The target is a stress-response A/B barrel domain-containing protein from Photorhabdus.

Target sequence (its residues carry no prefix): MIRHILLLKFTPEIKEQQLMTIRDTAISMQYRINGISSVEWGGNVSSENKNKGFTHAITMTFDDHNAISSYLSHPVHDELKDLLIDSVDDIIVFDYEV

Starting antibody Fv (H: for heavy, L: for light, each numbered sequentially): VH: QVQLQESGPGLVKPSETLSLTCTVSGFSVDEYPLHWVRQAPGKGLEWLGVIFPFGLVYYNTPFTSRLTISVDTSKNQFSLKLSSVTAADTAVYYCARQDKTGIDHWGQGTLVTVSS VL: EIVLTQSPDFQSVTPKEKVTITCRASQSVNDYLHWYQQKPDQSPKLLIKHASELLSGIPSRFSGSGSGTDFTLTINSLEAEDAATYYCQQTGFLQWTFGQGTKLEIK

The two are predicted to dock like this:
């Protein structure tokens, strides 16, 4: 299994509705794409002040590398990317095997 | 063993609200995305909307102002309400279960006629 | 909105013939296109998912092919019980859409 993690630093202008749309689009992908076993969304709850302006995470679990490759070319990935491109100041992507 | 069954009034007056309930068995309403699809007499299939297990609802764009889809987990049911109906809303209404990416189970359908 | 255009709208066919139905999408849907069969006064029935994956219990005379924008449903040797309306459906975009349908009748 592959864990695909996105850490998100949003622009100051982000609106609640935009944030909810990004969340909803991401979570829906576990029901729309073969090879995704789960999608999680969360806001930072750490009190350590080490999040460096990244306030939210999307964590996706894929069956294998073929599933990630298929996802990256899927229209839903373009849909999520388009929502993020005007909403984030920075993004960290980190993939690891589990 | 998986079953979906639509129920509700077969006749609705113009300008009123169409209300349907889908009762499911063999699974819980909070396990799968659940859809409403309709078919006007002699016409094709029209997707109305979906409710996801975590409660997120999406509607087909023309219906966003009139359509409500909701779930009652205690009764293992989900529902459709369509307000301000006209004769154009006369159709067979299906509830349906999504597997991964397609509809794997359909209800039998219920005809709703909008007439004075 | 993704428009799915089926061809033909209607076809009268003889048993044992090969039948081909096409579905064209207005934008690429990758392989997220599905085929349904609907007999008169019945609910639709899923035949093929992801363009080419035949569901369990569906006769092997049914097959699907295609990717992106152009898709084909084939019935290699038509049986009388295959008289029905066939719909394609895309699930690549959240606003799900169906083709207008193809009605097959037996001569």
């Amino acid at each position: 299994m592959i864990r695909h993690i996105l850490l998100l630093k949003f622009t100051p202008e982000i609106k609640e509705q935009q944030l909810m749309t990004i969340r909803d689009t991401a979570i829906s992908m576990q029901y729309r794409i073969n090879g995704i076993s789960s999608v999680e969304w969360g806001g930072n709850v750490s009190s350590e002040n080490k999040n460096k302006g990244f306030t939210h995470a999307i964590t996706m679990t894929f069956d294998d590398h073929n599933a990630i490759s298929s996802y990256l070319s899927h229209p839903v990935h373009d849909e999520l990317k388009d929502l993020l491109i005007d909403s984030v100041d920075d993004i960290i992507v980190f993939d690891y095997e589990v | 063993q998986v079953q979906l069954q639509e129920s509700g009034p077969g006749l609705v007056k113009p300008s009123e609200t169409l209300s349907l309930t889908c009762t499911v068995s063999g699974f819980s309403v909070d396990e799968y995305p659940l859809h409403w699809v309709r078919q006007a007499p002699g016409k094709g299939l029209e997707w109305l909307g979906v409710i996801f297990p975590f409660g997120l609802v999406y509607y087909n764009t023309p219906f966003t102002s009139r359509l409500t889809i909701s779930v009652d987990t205690s009764k293992n049911q989900f529902s459709l309400k369509l307000s301000s109906v006209t004769a154009a809303d006369t159709a067979v209404y299906y509830c349906a279960r999504q597997d991964k990416t397609g509809i794997d189970h359909w209800g039998q359908g219920t005809l709703v006629t909008v007439s004075s | 909105e993704i428009v799915l255009t089926q061809s033909p709208d209607f076809q009268s066919v003889t048993p044992k013939e090969k039948v081909t139905i096409t579905c064209r999408a207005s934008q690429s849907v990758n392989d997220y296109l599905h085929w349904y069969q609907q007999k008169p006064d019945q609910s639709p029935k899923l035949l093929i998912k992801h363009a080419s994956e035949l569901l369990s219990g569906i006769p092997s005379r049914f097959s699907g092919s295609g990717s992106g924008t152009d898709f084909t449903l084939t019935i290699n040797s038509l049986e009388a019980e295959d008289a029905a309306t066939y719909y394609c459906q895309q699930t690549g975009f959240l606003q799900w859409t169906f083709g207008q349908g193809t009605k097959l009748e037996i001569k």

All structures and binding outcomes here are model predictions, and experiments might show something different.

## H:P53M/H:L56Y/L:H50Y

What does H:P53M/H:L56Y/L:H50Y do to the starting design, the first template? The mutant is predicted to bind more weakly and is dropped. In the template, H:P53 rests against target Y31, H:L56 against D24 and L:H50 against N34. The model cannot place the mutant reliably, so its contacts are unknown. The larger side chains may fit poorly, but no single mutation can be blamed.

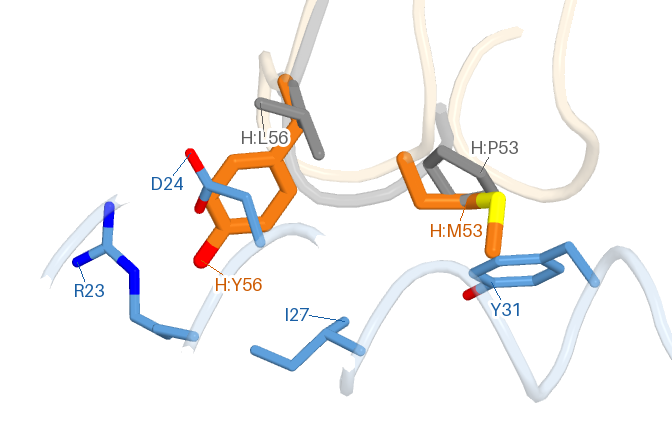
H:L56Y/H:P53M laid onto the template's pose near target R23, D24, I27 and Y31, with old side chains gray, new ones orange and target residues blue. In every panel, a dashed line is a polar contact in that particular model; the text counts only contacts that most of the models share.

## L:G92Y

What happens when L:G92Y adds a ring to CDR-L3? The mutant is predicted to bind much more tightly and becomes the template. Glycine only grazes target R32, H74, P75 and V76. Tyrosine lies against H74 and P75 and hydrogen-bonds to the S73 backbone, so covering the histidine and proline rings probably explains the gain. Elsewhere, L:Y32 settles against target N34, while H:K100 loses its hydrogen bond to the I36 backbone.

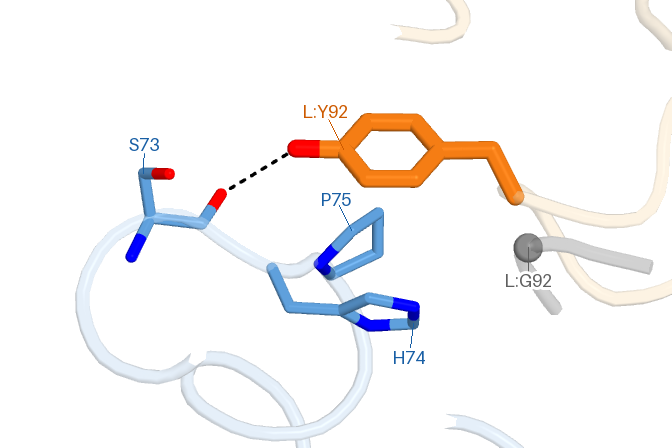
L:G92Y beside target S73, H74 and P75.

## L:E53Y

Does a tyrosine in CDR-L2, through L:E53Y, make a difference? Predicted binding is about the same, and the template stays. The glutamate just brushes target N34, and the tyrosine finds no lasting partner. An aromatic ring seems to add little without target surface to lie against.

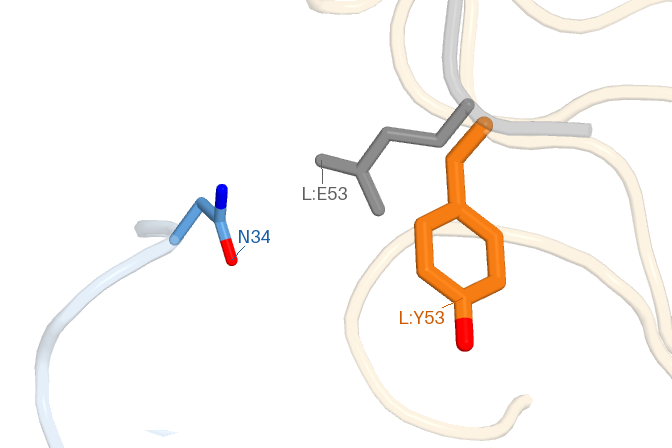
L:E53Y near target N34.

## H:T101L

How does H:T101L fare in CDR-H3? By the model, it is about as likely to bind as the template and is not kept. Threonine leans on target R32, while the longer, nonpolar leucine reaches both R32 and N34. The added contact brings no evident benefit.

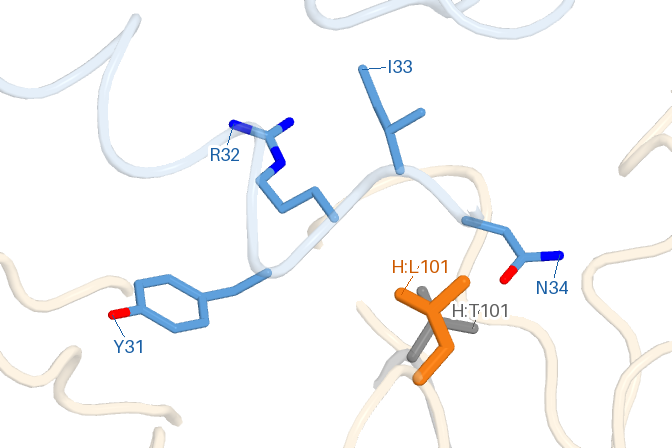
H:T101L with target Y31, R32, I33 and N34.

## H:F52Y/H:G55S/L:N30S

What comes of combining H:F52Y/H:G55S/L:N30S? Modelled binding holds level, so the template is unchanged. H:F52 sits against target Y31 and R32, and tyrosine extends that contact to S28. Nearby, H:Y58 gains a hydrogen bond to target E79. Positions H:55 and L:30 have no stable hold on the target before or after.

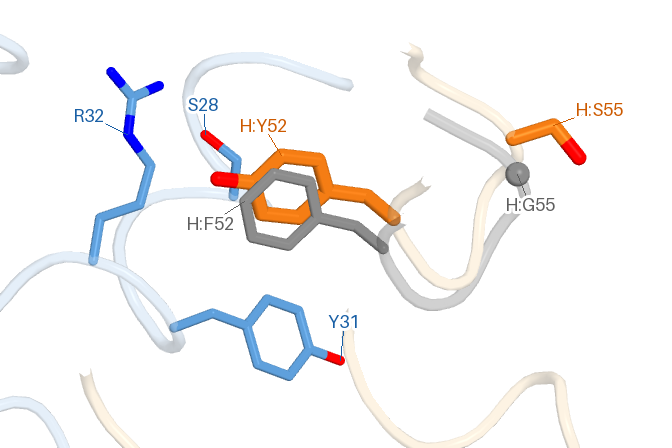
H:F52Y/H:G55S near target S28, Y31 and R32.

## L:Y92S

What if L:Y92S keeps a hydroxyl but removes the ring? The model makes this mutant less likely to bind, and tyrosine stays. Serine loses the hydrogen bond to target S73 and only skims R32, H74 and P75, apparently too short to cover them. H:T101 gains contact with target I33 and L:Y32 hydrogen-bonds to S70, without making up the loss.

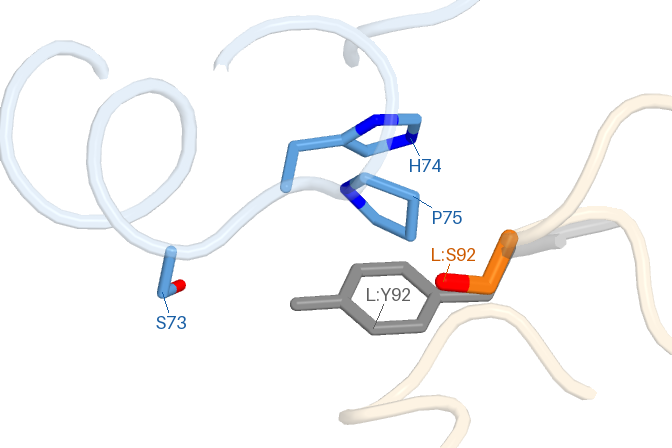
L:Y92S beside target S73, H74 and P75.

## L:Y92A

How does a small nonpolar residue do there, in L:Y92A? It is predicted to bind more weakly and is set aside. Alanine also gives up the bond to target S73 and the close fit against H74 and P75. H:F52 reaches target S28 and H:K100 regains its bond to I36, while L:Y32 loses its packing against N34. Serine and alanine together point to size more than polarity.

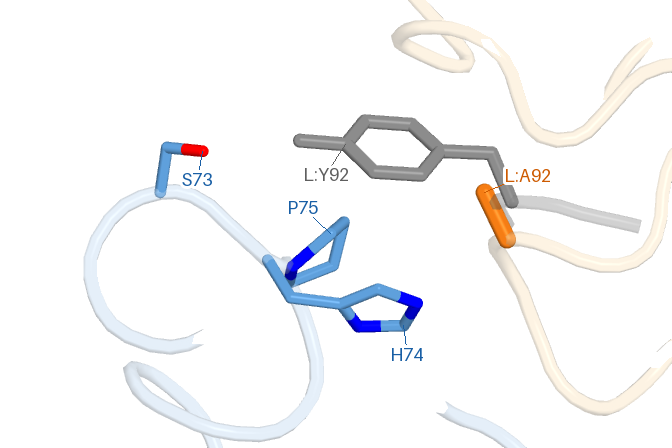
L:Y92A beside target S73, H74 and P75.

## H:F52D

What does a negative charge in CDR-H2, from H:F52D, bring? The mutant is less likely to bind, by the model, and is dropped. Phenylalanine contacts target Y31 and R32, whereas aspartate keeps only Y31 and forms no salt bridge with the arginine. This spot seems to suit a broad ring better than a short carboxylate, which is costly to pull out of water.

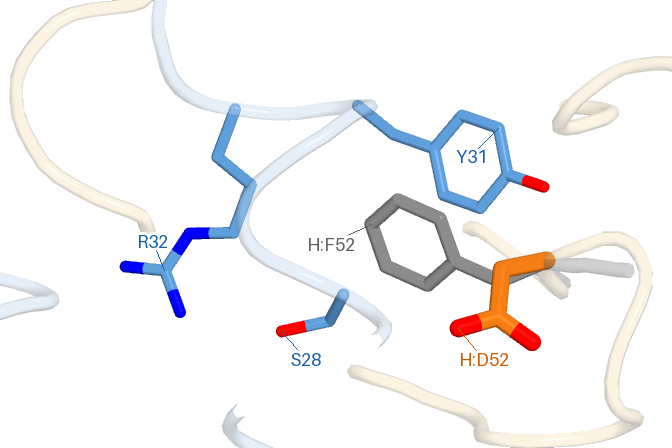
H:F52D with target S28, Y31 and R32.

## H:D30K/L:T91N/L:F93Y

Does H:D30K/L:T91N/L:F93Y shift the prediction? Binding is expected to stay about the same, and none of the mutations is kept. Neither H:30 nor L:91 engages the target steadily with either side chain. At L:93, tyrosine meets target P75 as phenylalanine does, suggesting that their shared ring supplies the contact.

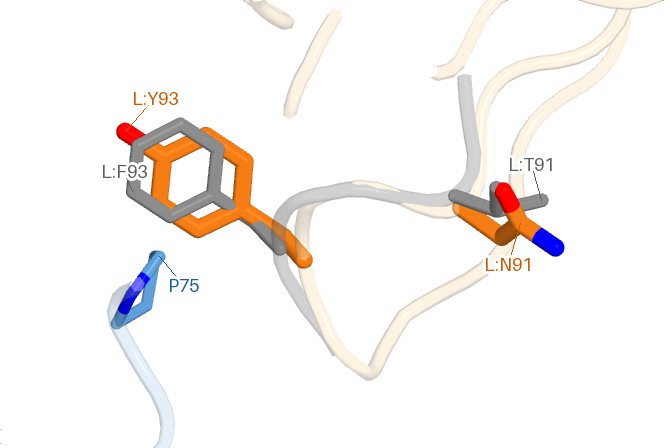
L:F93Y/L:T91N near target P75.

## L:Y92V

What about a branched side chain, with L:Y92V? The mutant is predicted to bind about as tightly as the template, which keeps its tyrosine. Valine still fits against target H74 and P75, and although the bond to S73 goes, its own backbone hydrogen-bonds to H74. L:Y32 gains a bond to target S70, and H:F52 loses R32. Enough nonpolar bulk at L:92 appears to serve even without a ring.

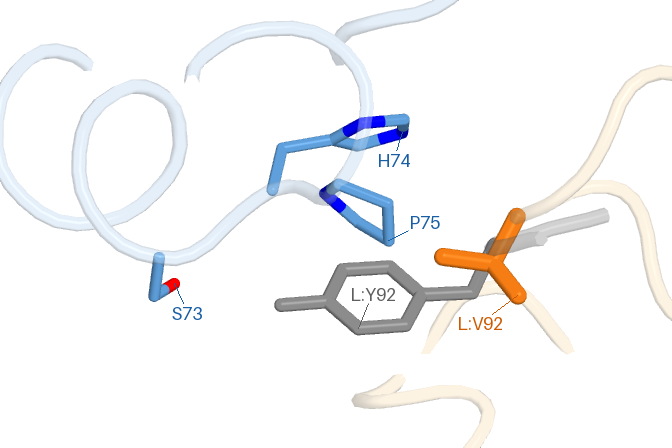
L:Y92V beside target S73, H74 and P75.

## H:P33M

What follows when H:P33M replaces a proline in CDR-H1? The model finds binding about equally likely, and proline stays. Both residues touch target Y31. With the longer, flexible methionine, H:F52 gains target S28, but H:Q98 loses its bond to the Y31 backbone, H:T101 its contact with R32 and L:Y32 its packing against N34. The contacts do not explain why these losses carry no clear cost.

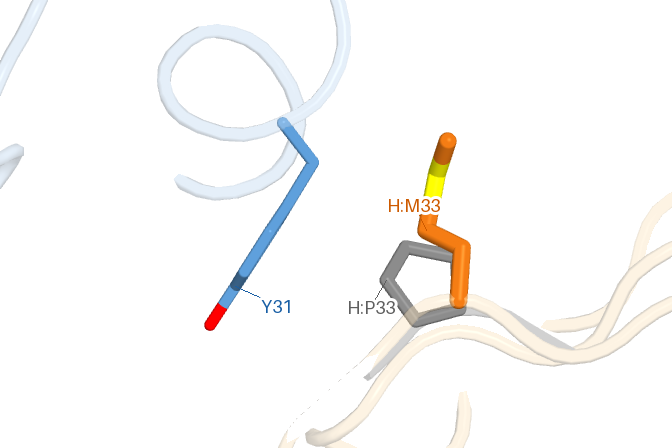
H:P33M next to target Y31.

## L:L94T

How does L:L94T, a change from nonpolar to polar, turn out? Computed binding is essentially unchanged, and so is the template. Leucine rests against target R32, while threonine hydrogen-bonds to it. H:Y58 also comes to lie against R32 and bond with it, and H:F52 reaches S28. The new polar contacts may simply offset the lost leucine surface.

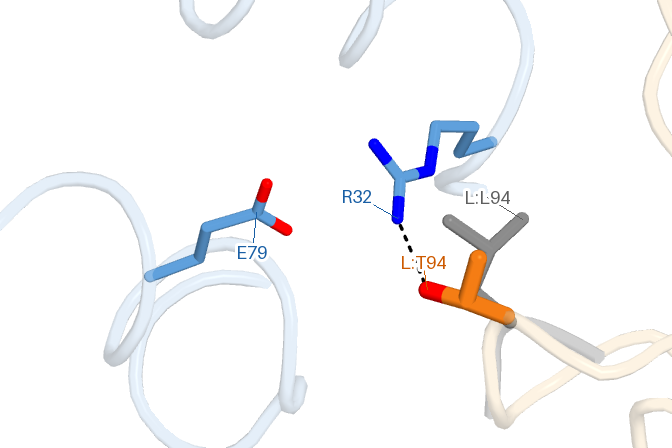
L:L94T with target R32 and E79.

## H:F52Y/L:Y92I/L:F93H

Where does H:F52Y/L:Y92I/L:F93H land? It is about as likely to bind as the template, by the model, and is not adopted. Isoleucine covers target H74 and P75 without the bond to S73, echoing valine, and histidine preserves the ring contact with P75. H:Y52 touches target Y31 but no longer R32, and L:Y32 gains a hydrogen bond to S70.

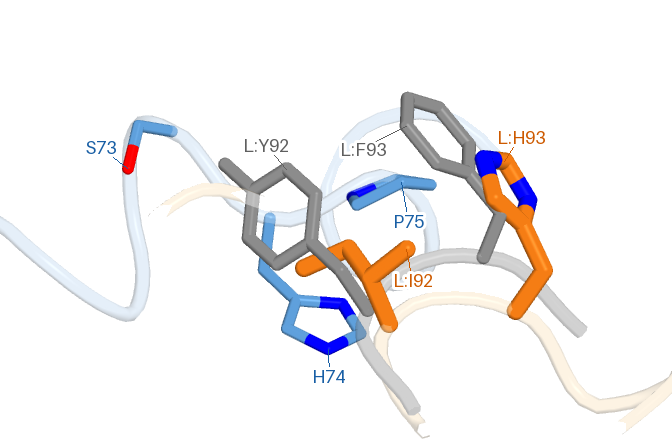
L:Y92I/L:F93H beside target S73, H74 and P75.

## L:L94H

What does histidine offer in L:L94H? Predicted affinity stays level, and the template stands. Leucine's contact with target R32 gives way to a hydrogen bond from histidine to E79. H:Y58 now bonds to both R32 and E79, and H:F52 touches S28. Extra hydrogen bonds may yield little here because these charged residues already bond well with water.

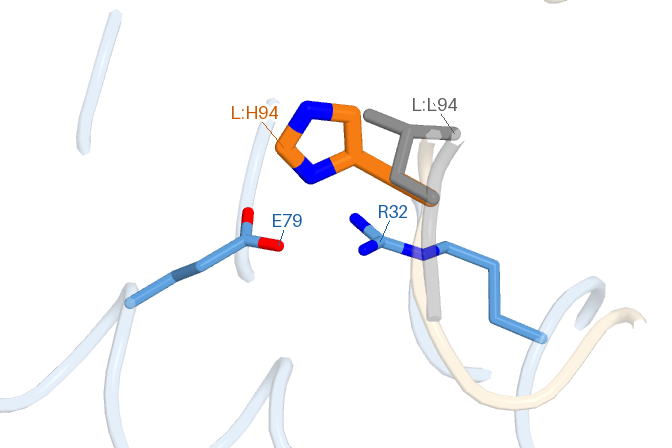
L:L94H with target R32 and E79.

## H:F52Y/H:F54L/L:L94T

What is the effect of H:F52Y/H:F54L/L:L94T? The mutant is predicted to bind more tightly and becomes the template, carrying L:Y92 along. H:Y52 adds target S28 to its contacts with Y31 and R32, and H:L54 keeps phenylalanine's nonpolar contact with I27. L:T94 hydrogen-bonds to R32 where leucine only leaned on it, while H:Y58 lies against R32 and bonds to both R32 and E79.

No one mutation earns the credit. L:L94T is neutral alone, the earlier mutants containing H:F52Y are neutral too, and H:F54L is not tested separately. They may work together.

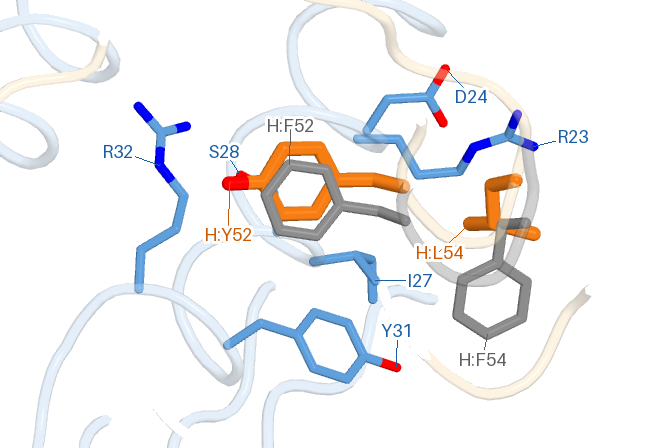
H:F52Y/H:F54L with target R23, D24, I27, S28, Y31 and R32.

## L:Q95I

Does L:Q95I, one step further along CDR-L3, matter? The model rates binding as about equally likely, so glutamine remains. Neither side chain keeps contact with the target, which probably leaves isoleucine's nonpolar surface with nothing to contribute.

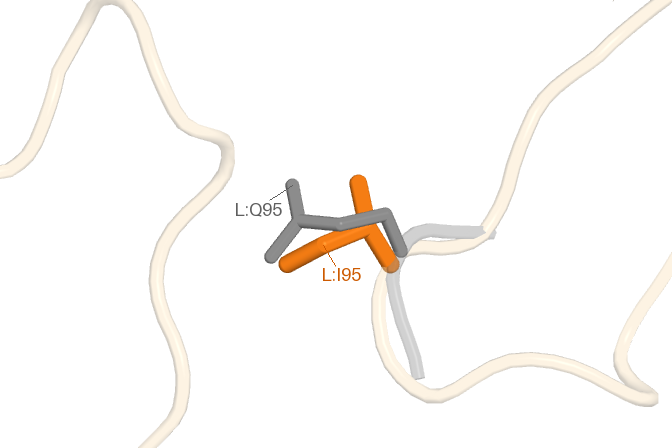
L:Q95I, with no target residue near enough to be drawn.

## H:Y58E/H:T101H/L:T94L

How does the template respond to H:Y58E/H:T101H/L:T94L? The mutant is predicted to bind much more weakly and is discarded. H:Y58 lies against target R32 and E79 and hydrogen-bonds to both; glutamate loses all this and puts a negative charge near E79. H:H101 gives up threonine's contact with R32 and scarcely reaches N34, while L:L94 touches R32 without a hydrogen bond. The lost tyrosine and charge repulsion are plausible causes, though H:Y58E is not tested alone.

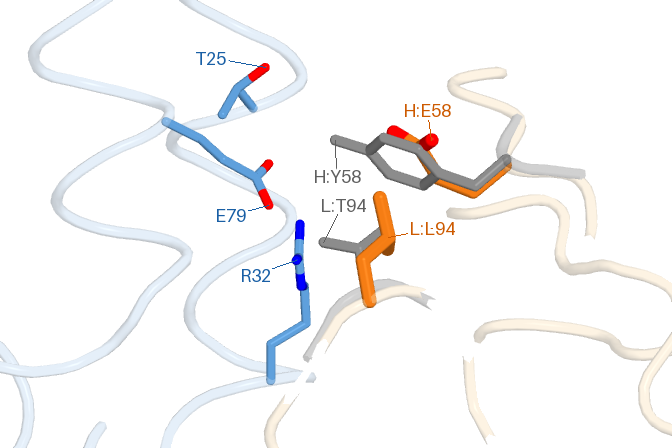
H:Y58E/L:T94L near target T25, R32 and E79.

## H:Y52F/L:Y92G/L:T94L

What if H:Y52F/L:Y92G/L:T94L restores the starting residues at these positions? By the model, the mutant is far less likely to bind, and the template stays. Glycine loses target S73 and P75 and only brushes H74. H:F52 lets go of S28, L:L94 trades the hydrogen bond to R32 for simple contact, and H:Y58 no longer lies against E79. The earlier single mutations at L:92 suggest that glycine accounts for much of the drop.

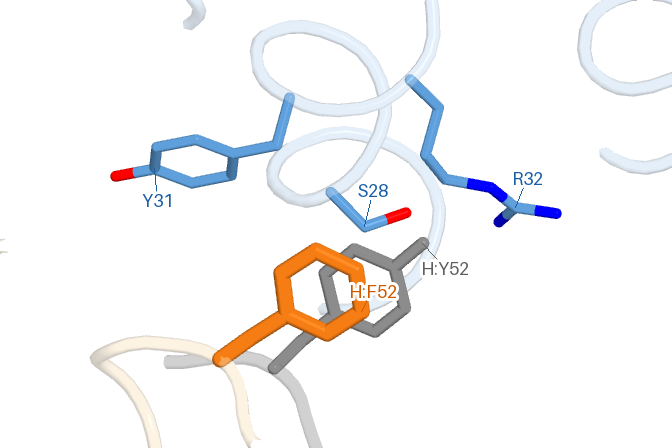
H:Y52F with target S28, Y31 and R32.

## The resulting design

Which design comes out best? It is the one carrying H:F52Y/H:F54L/L:G92Y/L:L94T, which is predicted to bind much more tightly than the start and has a confidently modelled interface.

Its sequence: VH: QVQLQESGPGLVKPSETLSLTCTVSGFSVDEYPLHWVRQAPGKGLEWLGVIYPLGLVYYNTPFTSRLTISVDTSKNQFSLKLSSVTAADTAVYYCARQDKTGIDHWGQGTLVTVSS VL: EIVLTQSPDFQSVTPKEKVTITCRASQSVNDYLHWYQQKPDQSPKLLIKHASELLSGIPSRFSGSGSGTDFTLTINSLEAEDAATYYCQQTYFTQWTFGQGTKLEIK

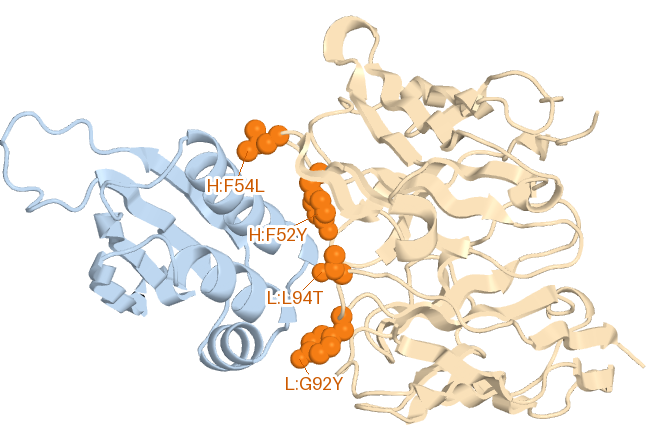
The whole final complex, with the target pale blue, the binder pale orange and side chains that differ from the start as orange spheres.

## What the target wants

What do the predictions favor in a binder? Most clearly, they favor a substantial side chain at L:92 to cover target H74 and P75. Tyrosine serves, valine does about as well, and isoleucine is tolerated in combination. Next door, each ring tried at L:93 keeps contact with P75.

Around target Y31, R32 and E79, they favor an aromatic residue at H:52 and tyrosine at H:58, with the best result from H:Y52, H:L54 and the hydrogen-bonding L:T94 together. H:P33, H:P53 and H:Q98 also hold target Y31, H:T101 meets R32, H:L56 meets D24, and L:Y32 and L:H50 cover the loop at N34.

They disfavor glycine, alanine or serine at L:92, aspartate at H:52, probably an acidic residue at H:58, and the combined enlargement of H:53, H:56 and L:50. Mutations with no steady target contact change little, and an added contact or hydrogen bond does not by itself mean tighter predicted binding.